# Reading a Nanobody Interface on a Small DNA-Binding Protein

One leucine near the end of a helix anchors this site: four different parts of the binder lean on it at once. Around it lies a greasy strip of further leucines, edged by polar loops. The target is an excisionase family DNA binding protein from Micromonosporaceae, and the binder is a nanobody.

Target sequence: METQSQDFVYTVAEAARQLKIGRTAMYELVMSGQVRSVTIGRSRRVPAKCIAEYLTQLLEQPADVPAAA

Starting nanobody sequence: QVQLQESGGGLVQAGGSLRLSCAGSGRTSSIVARAWFRQAPGKEREFVSSIILTDGTTVYRDSVKGRFTIARDNAANAVYLQMNSLKPEDTAVYYCAALSLSSRKRYWGQGTQVTVSS

A model of the two together, with the target as the first chain:
């Protein structure tokens, strides 16, 4: 699976806005490693590619729960 | 609730092109990603392509990269899959999907048949 993505790198707060979740939830995803991040200097950043990979993984999970109408 | 409806499938000769559409309706404000999957007879459903609705970032299955293009029209609540250079192995029912991360729900359409003859 190959990612074609924007080259943007987000702060954790910006990433939360992209995923439409709270900042605390985004921080948990980053610190648990579910969303990969990088350190640039002393700042933790979330590349757009890493967000896209995470969301694609969620879409691909073997779902036992049918989609709600 | 979110409803998805695919259209644009059909029969096409190898080397040809088709454009699939997926219309979304309902409470779509929490949807962060849309995707296309496909399922050929006797095989498991497989990922084809996805797009992140907020920043436009795309992901493709390796076997379709360079031939398929996913696109969005957020105003119309629609996504598209432009399929070029089609091969018989692309024959499948194509499904669109939507993801709400905040509710952890995935939504599926009913599927549209794509048949590529040699």
């Amino acid at each position: 699976m190959e990612t074609q993505s924007q080259d943007f790198v987000y702060t954790v707060a910006e990433a939360a806005r992209q995923l439409k979740i709270g900042r605390t939830a985004m921080y948990e995803l980053v610190m648990s490693g579910q969303v990969r991040s990088v350190t640039i200097g002393r700042s933790r950043r979330v590349p757009a590619k890493c967000i896209a990979e995470y969301l694609t993984q969620l879409l691909e999970q073997p779902a036992d729960v049918p989609a709600a109408a | 609730q979110v409803q998805l409806q695919e259209s644009g499938g059909g029969l096409v000769q190898a080397g040809g092109s088709l454009r699939l559409s997926c219309a979304g309706s309902g409470r779509t404000s929490s949807i962060v990603a849309r995707a296309w999957f496909r399922q050929a007879p006797g095989k498991e459903r497989e990922f084809v392509s996805s797009i992140i609705l907020t920043d436009g970032t795309t992901v493709y299955r390796d076997s379709v990269k360079g031939r398929f293009t996913i696109a969005r029209d957020n105003a119309a609540n629609a996504v598209y899959l432009q399929m070029n250079s089609l091969k018989p192995e692309d024959t499948a029912v194509y499904y669109c999907a939507a993801l709400s991360l905040s509710s952890r729900k995935r939504y599926w359409g009913q599927g549209t048949q794509v048949t590529v003859s040699s």

Residues are numbered straight along each chain, so the nanobody numbers follow no antibody scheme. The structures and outcomes here are all computed, not measured: each effect rests on how a structure prediction model rates the interface.

The anchoring leucine is target Leu59. In the starting design, binder Ala35, Phe37, Leu99 and Arg106 all rest against it. Nearby, binder Ala33 and Val32 cover target Leu55, while Leu101 reaches target Leu19, Ile21, Tyr54 and Leu55. The second loop, CDR2, works at the polar edge, where binder Thr54 hydrogen-bonds to target Gln18 and Asp55 to target Tyr10. This design is the first baseline.

## 1. Trial 1: L99V and L101Q

Problem: Two leucines in CDR3, the binder's third loop, change together. Leu99 becomes the shorter valine, and Leu101 becomes the polar glutamine. How does the pair compare with the baseline?

Solution: The pair is predicted to bind worse, so the baseline stays. Val99 still meets target Leu55, Leu58 and Leu59, as Leu99 does. Gln101 keeps target Leu19, Ile21 and Tyr54 and adds a hydrogen bond to Tyr54, but it gives up Leu55. A likely reason is that both substitutions reduce the greasy surface offered to a greasy strip. The trial cannot say how the cost divides between them.

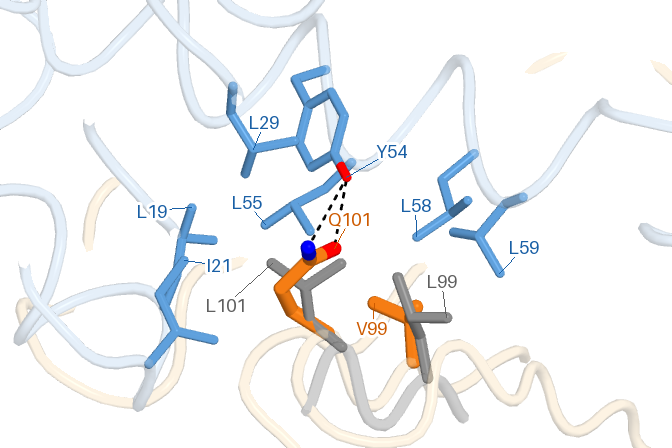
L99V and L101Q near target Leu19, Ile21, Tyr54, Leu55, Leu58 and Leu59, with the old side chains in gray, the new ones in orange and the target's residues in blue. These views use one predicted model apiece and draw its polar contacts as dashes; the discussion ignores those that don't recur across predictions.

## 2. Trial 2: L101I and R106N

Problem: Leu101 now becomes isoleucine, equally greasy but differently branched. At the far end of CDR3, Arg106 becomes the shorter, uncharged asparagine. Does the interface gain, lose or stay level?

Solution: This design underperforms the baseline in silico and is not kept. Ile101 trades contact with target Tyr54 for contact with Leu58. Arg106 hydrogen-bonds to the backbone of target Leu59 and Gln61 and also lies against Leu59. Asn106 bonds to the backbone of Leu58 and Gln61 but no longer covers Leu59. The shorter side chain may leave that leucine less well covered, though the two substitutions remain entangled.

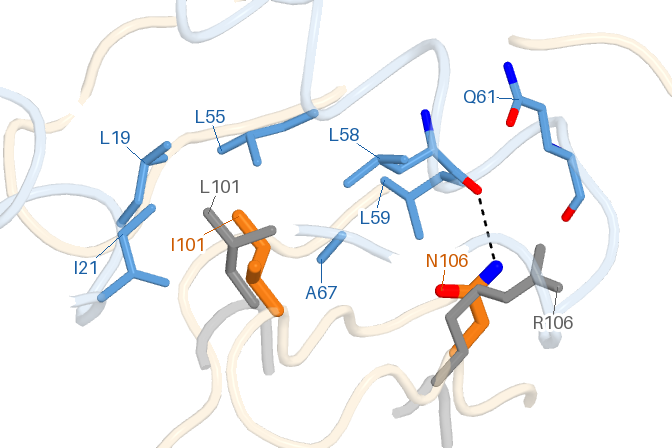
L101I and R106N beside target Leu19, Ile21, Leu55, Leu58, Leu59 and Gln61.

## 3. Trial 3: I31Y and R106Y

Problem: Two tyrosines arrive together, one replacing Ile31 in CDR1, the first loop, and one replacing Arg106 in CDR3. What do two large aromatic rings do here?

Solution: The pair is predicted to be severely damaging, far below the baseline, which stands. Before the change, Ile31 only grazes target Lys20, while Arg106 holds the backbone of Leu59 and Gln61. Afterwards the model cannot place either tyrosine with any certainty, so there are no new contacts to interpret. Bulk may be part of the trouble, but the prediction neither shows this nor says which tyrosine matters more.

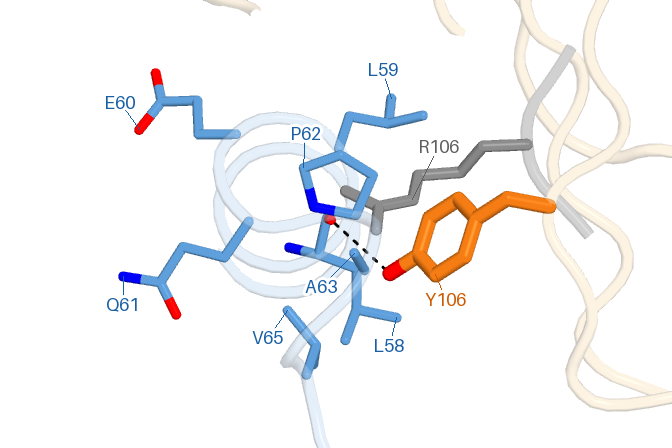
R106Y near target Leu58, Leu59, Glu60, Gln61, Ala63 and Val65.

## 4. Trial 4: D55N and R106S

Problem: In CDR2, Asp55 loses its charge by becoming asparagine. In CDR3, Arg106 shrinks to serine. Is the baseline matched, beaten or missed?

Solution: Predicted affinity is about level, and the baseline is unchanged. Asn55 keeps the hydrogen bond to target Tyr10 and gains one to Gln18, which suits a polar side chain at a polar edge. Ser106 drops the arginine's contacts with Leu59 and Gln61 and bonds to the backbone of target Asp64 instead. The whole binding pose also shifts, so one-to-one comparisons are shaky, and a gain at one position could be hiding a loss at the other.

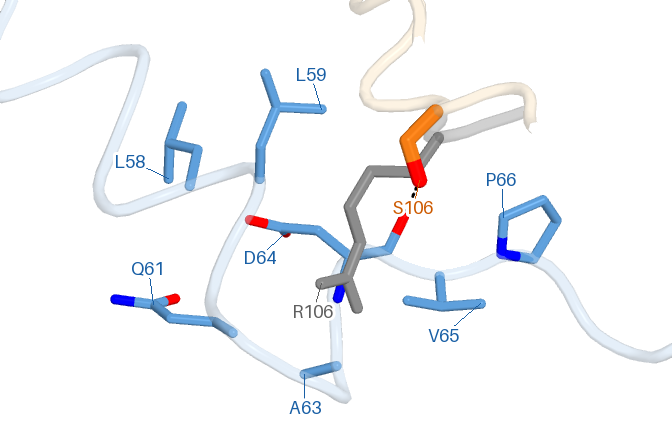
R106S near target Leu58, Leu59, Gln61, Ala63, Asp64 and Val65.

## 5. Trial 5: S29K and S102I

Problem: Ser29 in CDR1 becomes the long, positively charged lysine, and Ser102 in CDR3 becomes the greasy isoleucine. What happens when two small polar residues grow?

Solution: The two substitutions together are predicted to be tolerated, with no clear change, and neither is carried forward. Residue 29 hydrogen-bonds to target Lys20 through its own backbone, and that bond survives the new side chain. Ser102 sits at the margin near Lys20 and Ile21, and Ile102 stays marginal, near Lys20 only. Leu101 loses its contact with target Tyr54. The level result fits side chains that do little at this edge.

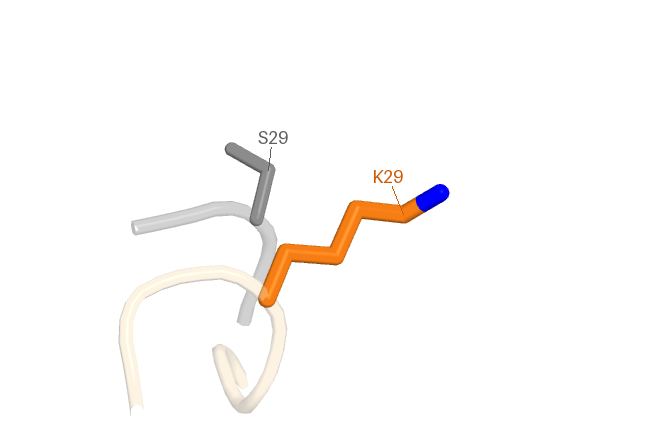
S29K, with no target residue close enough to be drawn.

## 6. Trial 6: T54Q and G56T

Problem: Two CDR2 positions change: Thr54 lengthens to glutamine, and Gly56, which has no side chain, becomes threonine. Does the loop still serve the polar edge equally well?

Solution: The modelled answer is no: the pair is predicted to bind worse, and the baseline holds. Thr54 hydrogen-bonds to both the side chain and the backbone of target Gln18. Gln54 still touches Gln18 but makes neither bond. Gly56 only skims target Gln6, and Thr56 finds no steady partner. Nearby Val59 also loses target Ala52. The missing hydrogen bonds may explain part of the drop, but G56T cannot be cleared of blame.

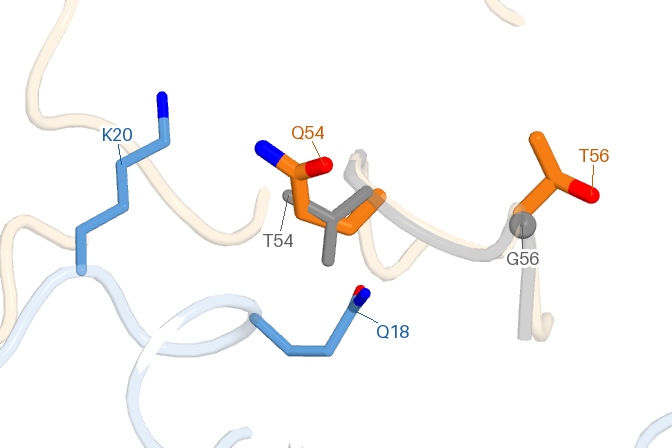
T54Q and G56T beside target Gln18 and Lys20.

## 7. Trial 7: L99V

Problem: The first substitution of trial 1 returns by itself. With Leu101 intact, what does shortening Leu99 in CDR3 do?

Solution: Alone, L99V is predicted to be damaging, and it is rejected. Leu99 spans target Leu55, Leu58 and Leu59, whereas Val99 keeps only Leu59. A shorter greasy side chain probably covers less of the strip. This isolates a cost for L99V, while the share owed to L101Q in trial 1 remains unknown.

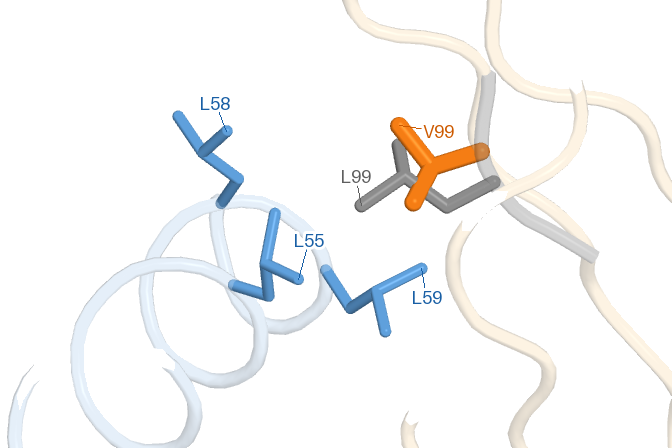
L99V against target Leu55, Leu58 and Leu59.

## 8. Trial 8: A33L and R106K

Problem: Ala33 in CDR1 grows into leucine, while Arg106 in CDR3 becomes lysine, which keeps the positive charge. Where does this leave the design?

Solution: The pair outperforms the baseline in silico, so both substitutions are carried forward. Ala33 reaches only target Leu55, but Leu33 covers Leu55 and Leu59. Lys106 hydrogen-bonds to the backbone of Leu58, Gln61 and Ala63 and lies against Leu59 and Val65. Elsewhere, Ile52 gains target Ile51, and the backbones of Asp55 and Thr58 gain bonds to Ser5 and Gln6. More greasy cover at 33 is a plausible contributor, but the credit belongs to the pair.

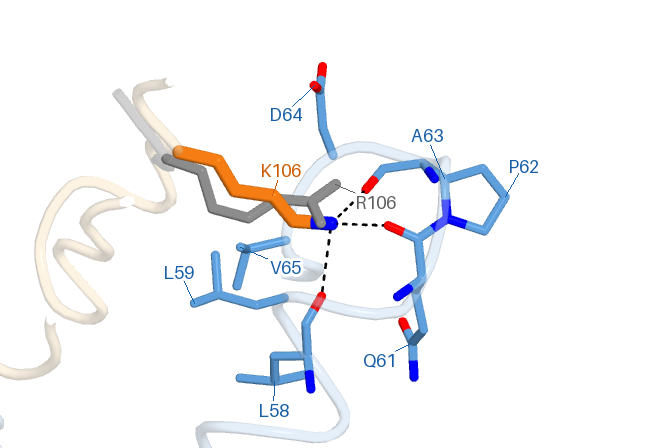
R106K near target Leu58, Leu59, Gln61, Ala63, Asp64 and Val65.

## 9. Trial 9: I52V

Problem: The baseline now carries Leu33 and Lys106. In CDR2, Ile52 becomes valine, one carbon smaller. Does trimming this greasy residue matter?

Solution: I52V is predicted to be advantageous and joins the baseline. The contacts do not explain why. Ile52 touches target Ile51, Ala52 and Leu55, while Val52 keeps only Ala52, and the backbone bond from Asp55 to target Ser5 disappears. The smaller side chain may simply fit more comfortably beside the small Ala52, but that is a guess.

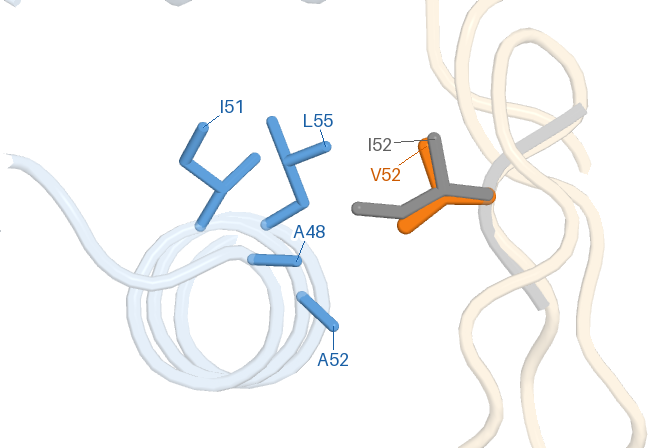
I52V near target Ala48, Ile51, Ala52 and Leu55.

## 10. Trial 10: S29D

Problem: The baseline now holds Leu33, Val52 and Lys106. Ser29 in CDR1 becomes the negatively charged aspartate, with target Lys20 nearby. Does the charge count?

Solution: Predicted affinity is essentially unchanged, and Ser29 remains. The backbone hydrogen bond to Lys20 is there before and after, and the new side chain adds no listed contact. Lysine at this position, in trial 5, is also part of a level result. The side chain probably sits too far from the target for its charge to matter much.

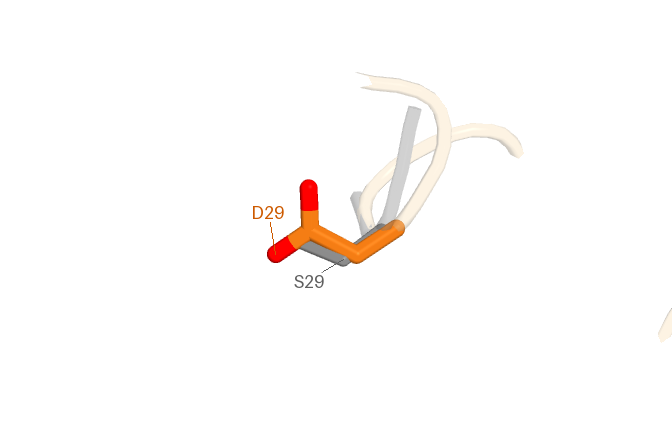
S29D, with no target residue close enough to be drawn.

## 11. Trial 11: I31V and L33V

Problem: Two neighbors in CDR1 both become valine: Ile31 loses one carbon, and so does Leu33. Is the slimmer pair a step up, a step down or neither?

Solution: Neither: the design ranks about level with the baseline, which is retained. Val31 skirts target Lys20 just as Ile31 does. Val33 still covers Leu55 and Leu59, as Leu33 does. Ala97 loses Leu59 and Leu99 loses Leu55, yet the predicted result holds. Valine is perhaps still greasy enough at 33 to serve.

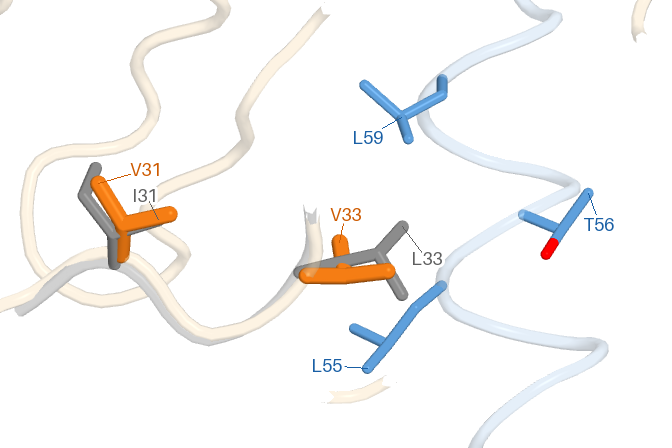
I31V and L33V near target Leu55, Thr56 and Leu59.

## 12. Trial 12: L33V and L101V

Problem: L33V appears again, now beside L101V in CDR3. Can both loops give up a little greasy bulk?

Solution: In the model they can, with no clear gain or loss, and the baseline is kept. Val33 again holds Leu55 and Leu59. Leu101 touches target Leu19 and Ile21, while Val101 keeps only Ile21. Ala97, Leu99 and Lys106 also lose contacts, with Leu59, Leu55 and Val65 respectively. Valine remains greasy, which may be why the pair is tolerated, although opposing effects could cancel.

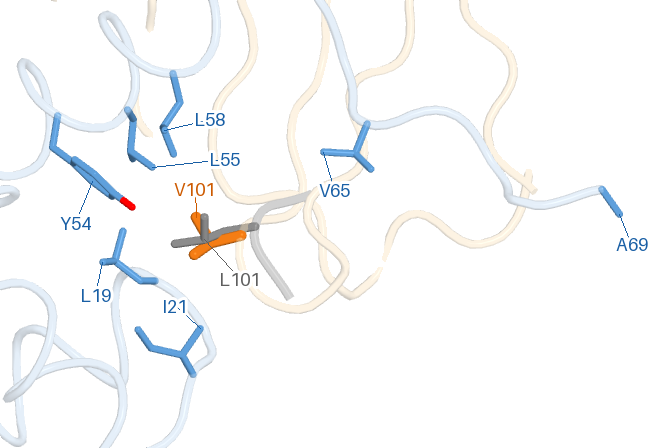
L101V near target Leu19, Ile21, Tyr54, Leu55, Leu58 and Val65.

## 13. Trial 13: R104K

Problem: Arg104 in CDR3 becomes lysine, so the positive charge stays while the side chain changes shape. What follows?

Solution: The change is predicted to be neutral, and Arg104 stays. Arg104 lies along target Val65 and Ala67, but Lys104 has no lasting contact. Lys106 also loses its bond to the backbone of Ala63 and its contact with Val65. Since the rating hardly moves, these contacts at the target's tail probably contribute little.

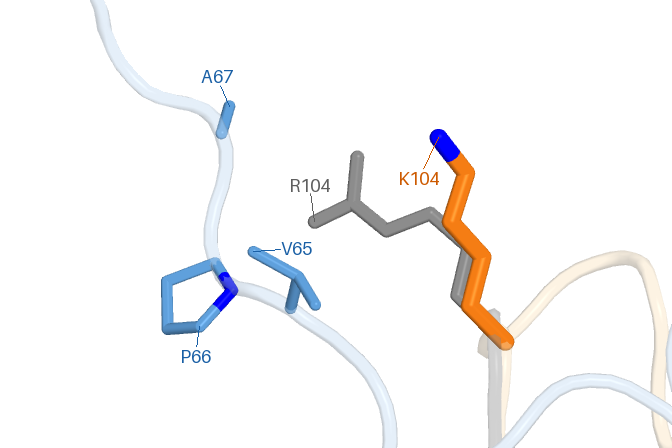
R104K near target Val65, Pro66 and Ala67.

## 14. Trial 14: L101R

Problem: Leu101 in CDR3 becomes arginine, long and positively charged. Is a charge acceptable here?

Solution: It is predicted to be damaging, and the baseline stands. Leu101 rests on target Leu19 and Ile21. Arg101 stays on Leu19, loses Ile21, and gains contact with Lys20 plus a hydrogen bond to its backbone. Thr57 gains Ala48, but Arg104 loses Val65 and Ala67, and Lys106 loses its bond to Ala63. A likely reason is that a positive charge suits neither a greasy patch nor a neighboring lysine.

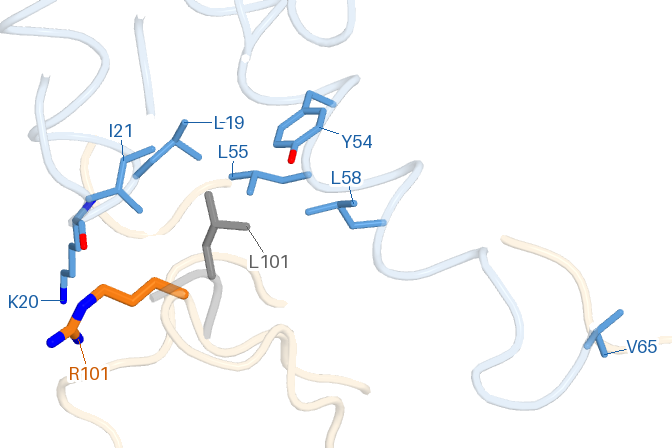
L101R near target Leu19, Lys20, Ile21, Tyr54, Leu55 and Leu58.

## 15. Trial 15: S30G

Problem: Ser30 in CDR1 becomes glycine, losing its side chain altogether. Is it missed?

Solution: Apparently not: predicted affinity is about the same, and the baseline keeps Ser30. Both residues lie only at the fringe of target Lys20. A small side chain with so little contact has little to lose.

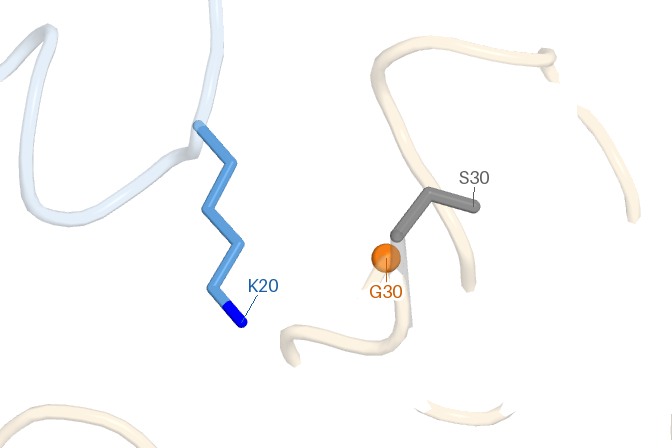
S30G near target Lys20.

## 16. Trial 16: S102V

Problem: Ser102 in CDR3 becomes valine, exchanging a polar side chain for a greasy one. Does the edge of the site respond?

Solution: Hardly: S102V is predicted to be tolerated, without a clear gain, and is not adopted. Ser102 brushes target Lys20 and Ile21, while Val102 brushes only Lys20. Leu101 picks up Leu55, but this does not lift the result. The position seems too peripheral for greasiness to pay.

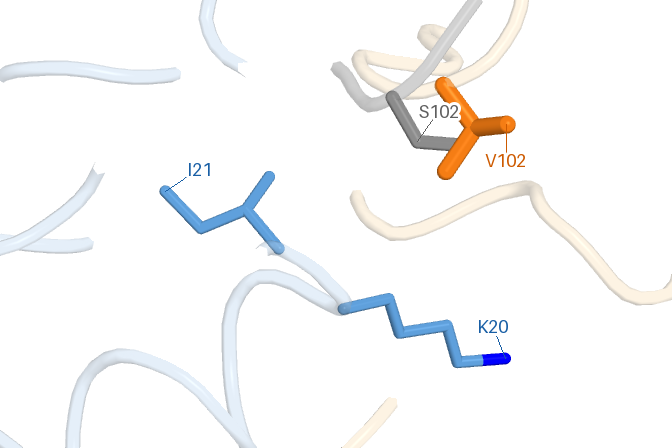
S102V near target Lys20 and Ile21.

## The overall best

The best design is the baseline set in trial 9, which carries A33L, I52V and R106K. It is predicted to bind far better than the starting design, and its modelled interface is confident. Whether it binds in reality is unknown.

Final nanobody sequence: QVQLQESGGGLVQAGGSLRLSCAGSGRTSSIVLRAWFRQAPGKEREFVSSIVLTDGTTVYRDSVKGRFTIARDNAANAVYLQMNSLKPEDTAVYYCAALSLSSRKKYWGQGTQVTVSS

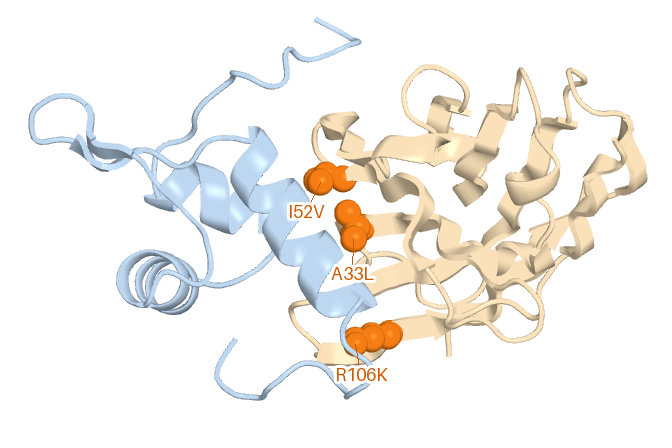
The whole final complex, with the target in pale blue, the binder in pale orange and the side chains that differ from the start as orange spheres.

## What this target wants from a binder

The predictions favor a greasy center framed by polar contacts. At binder position 99, they favor leucine over valine, facing target Leu55, Leu58 and Leu59. Position 101 favors an uncharged, greasy side chain beside Leu19 and Ile21: arginine is costly alone, while valine is tolerated alongside L33V. At 33, leucine and valine look similar, though valine is tried only in pairs. At 52, valine is favored over isoleucine, for reasons the contacts leave open.

At the polar edge, Thr54 with its hydrogen bonds to Gln18 is worth keeping, since the pair that replaces it and Gly56 does worse. Position 106 does well with lysine, which reaches the backbone near the helix end, but its benefit is never separated from that of A33L. Tyrosines at 31 and 106 together are best avoided.

Positions 29, 30 and 102 appear forgiving, as does lysine at 104, so they offer little leverage. The main things to avoid are shortening Leu99 and placing a positive charge at 101.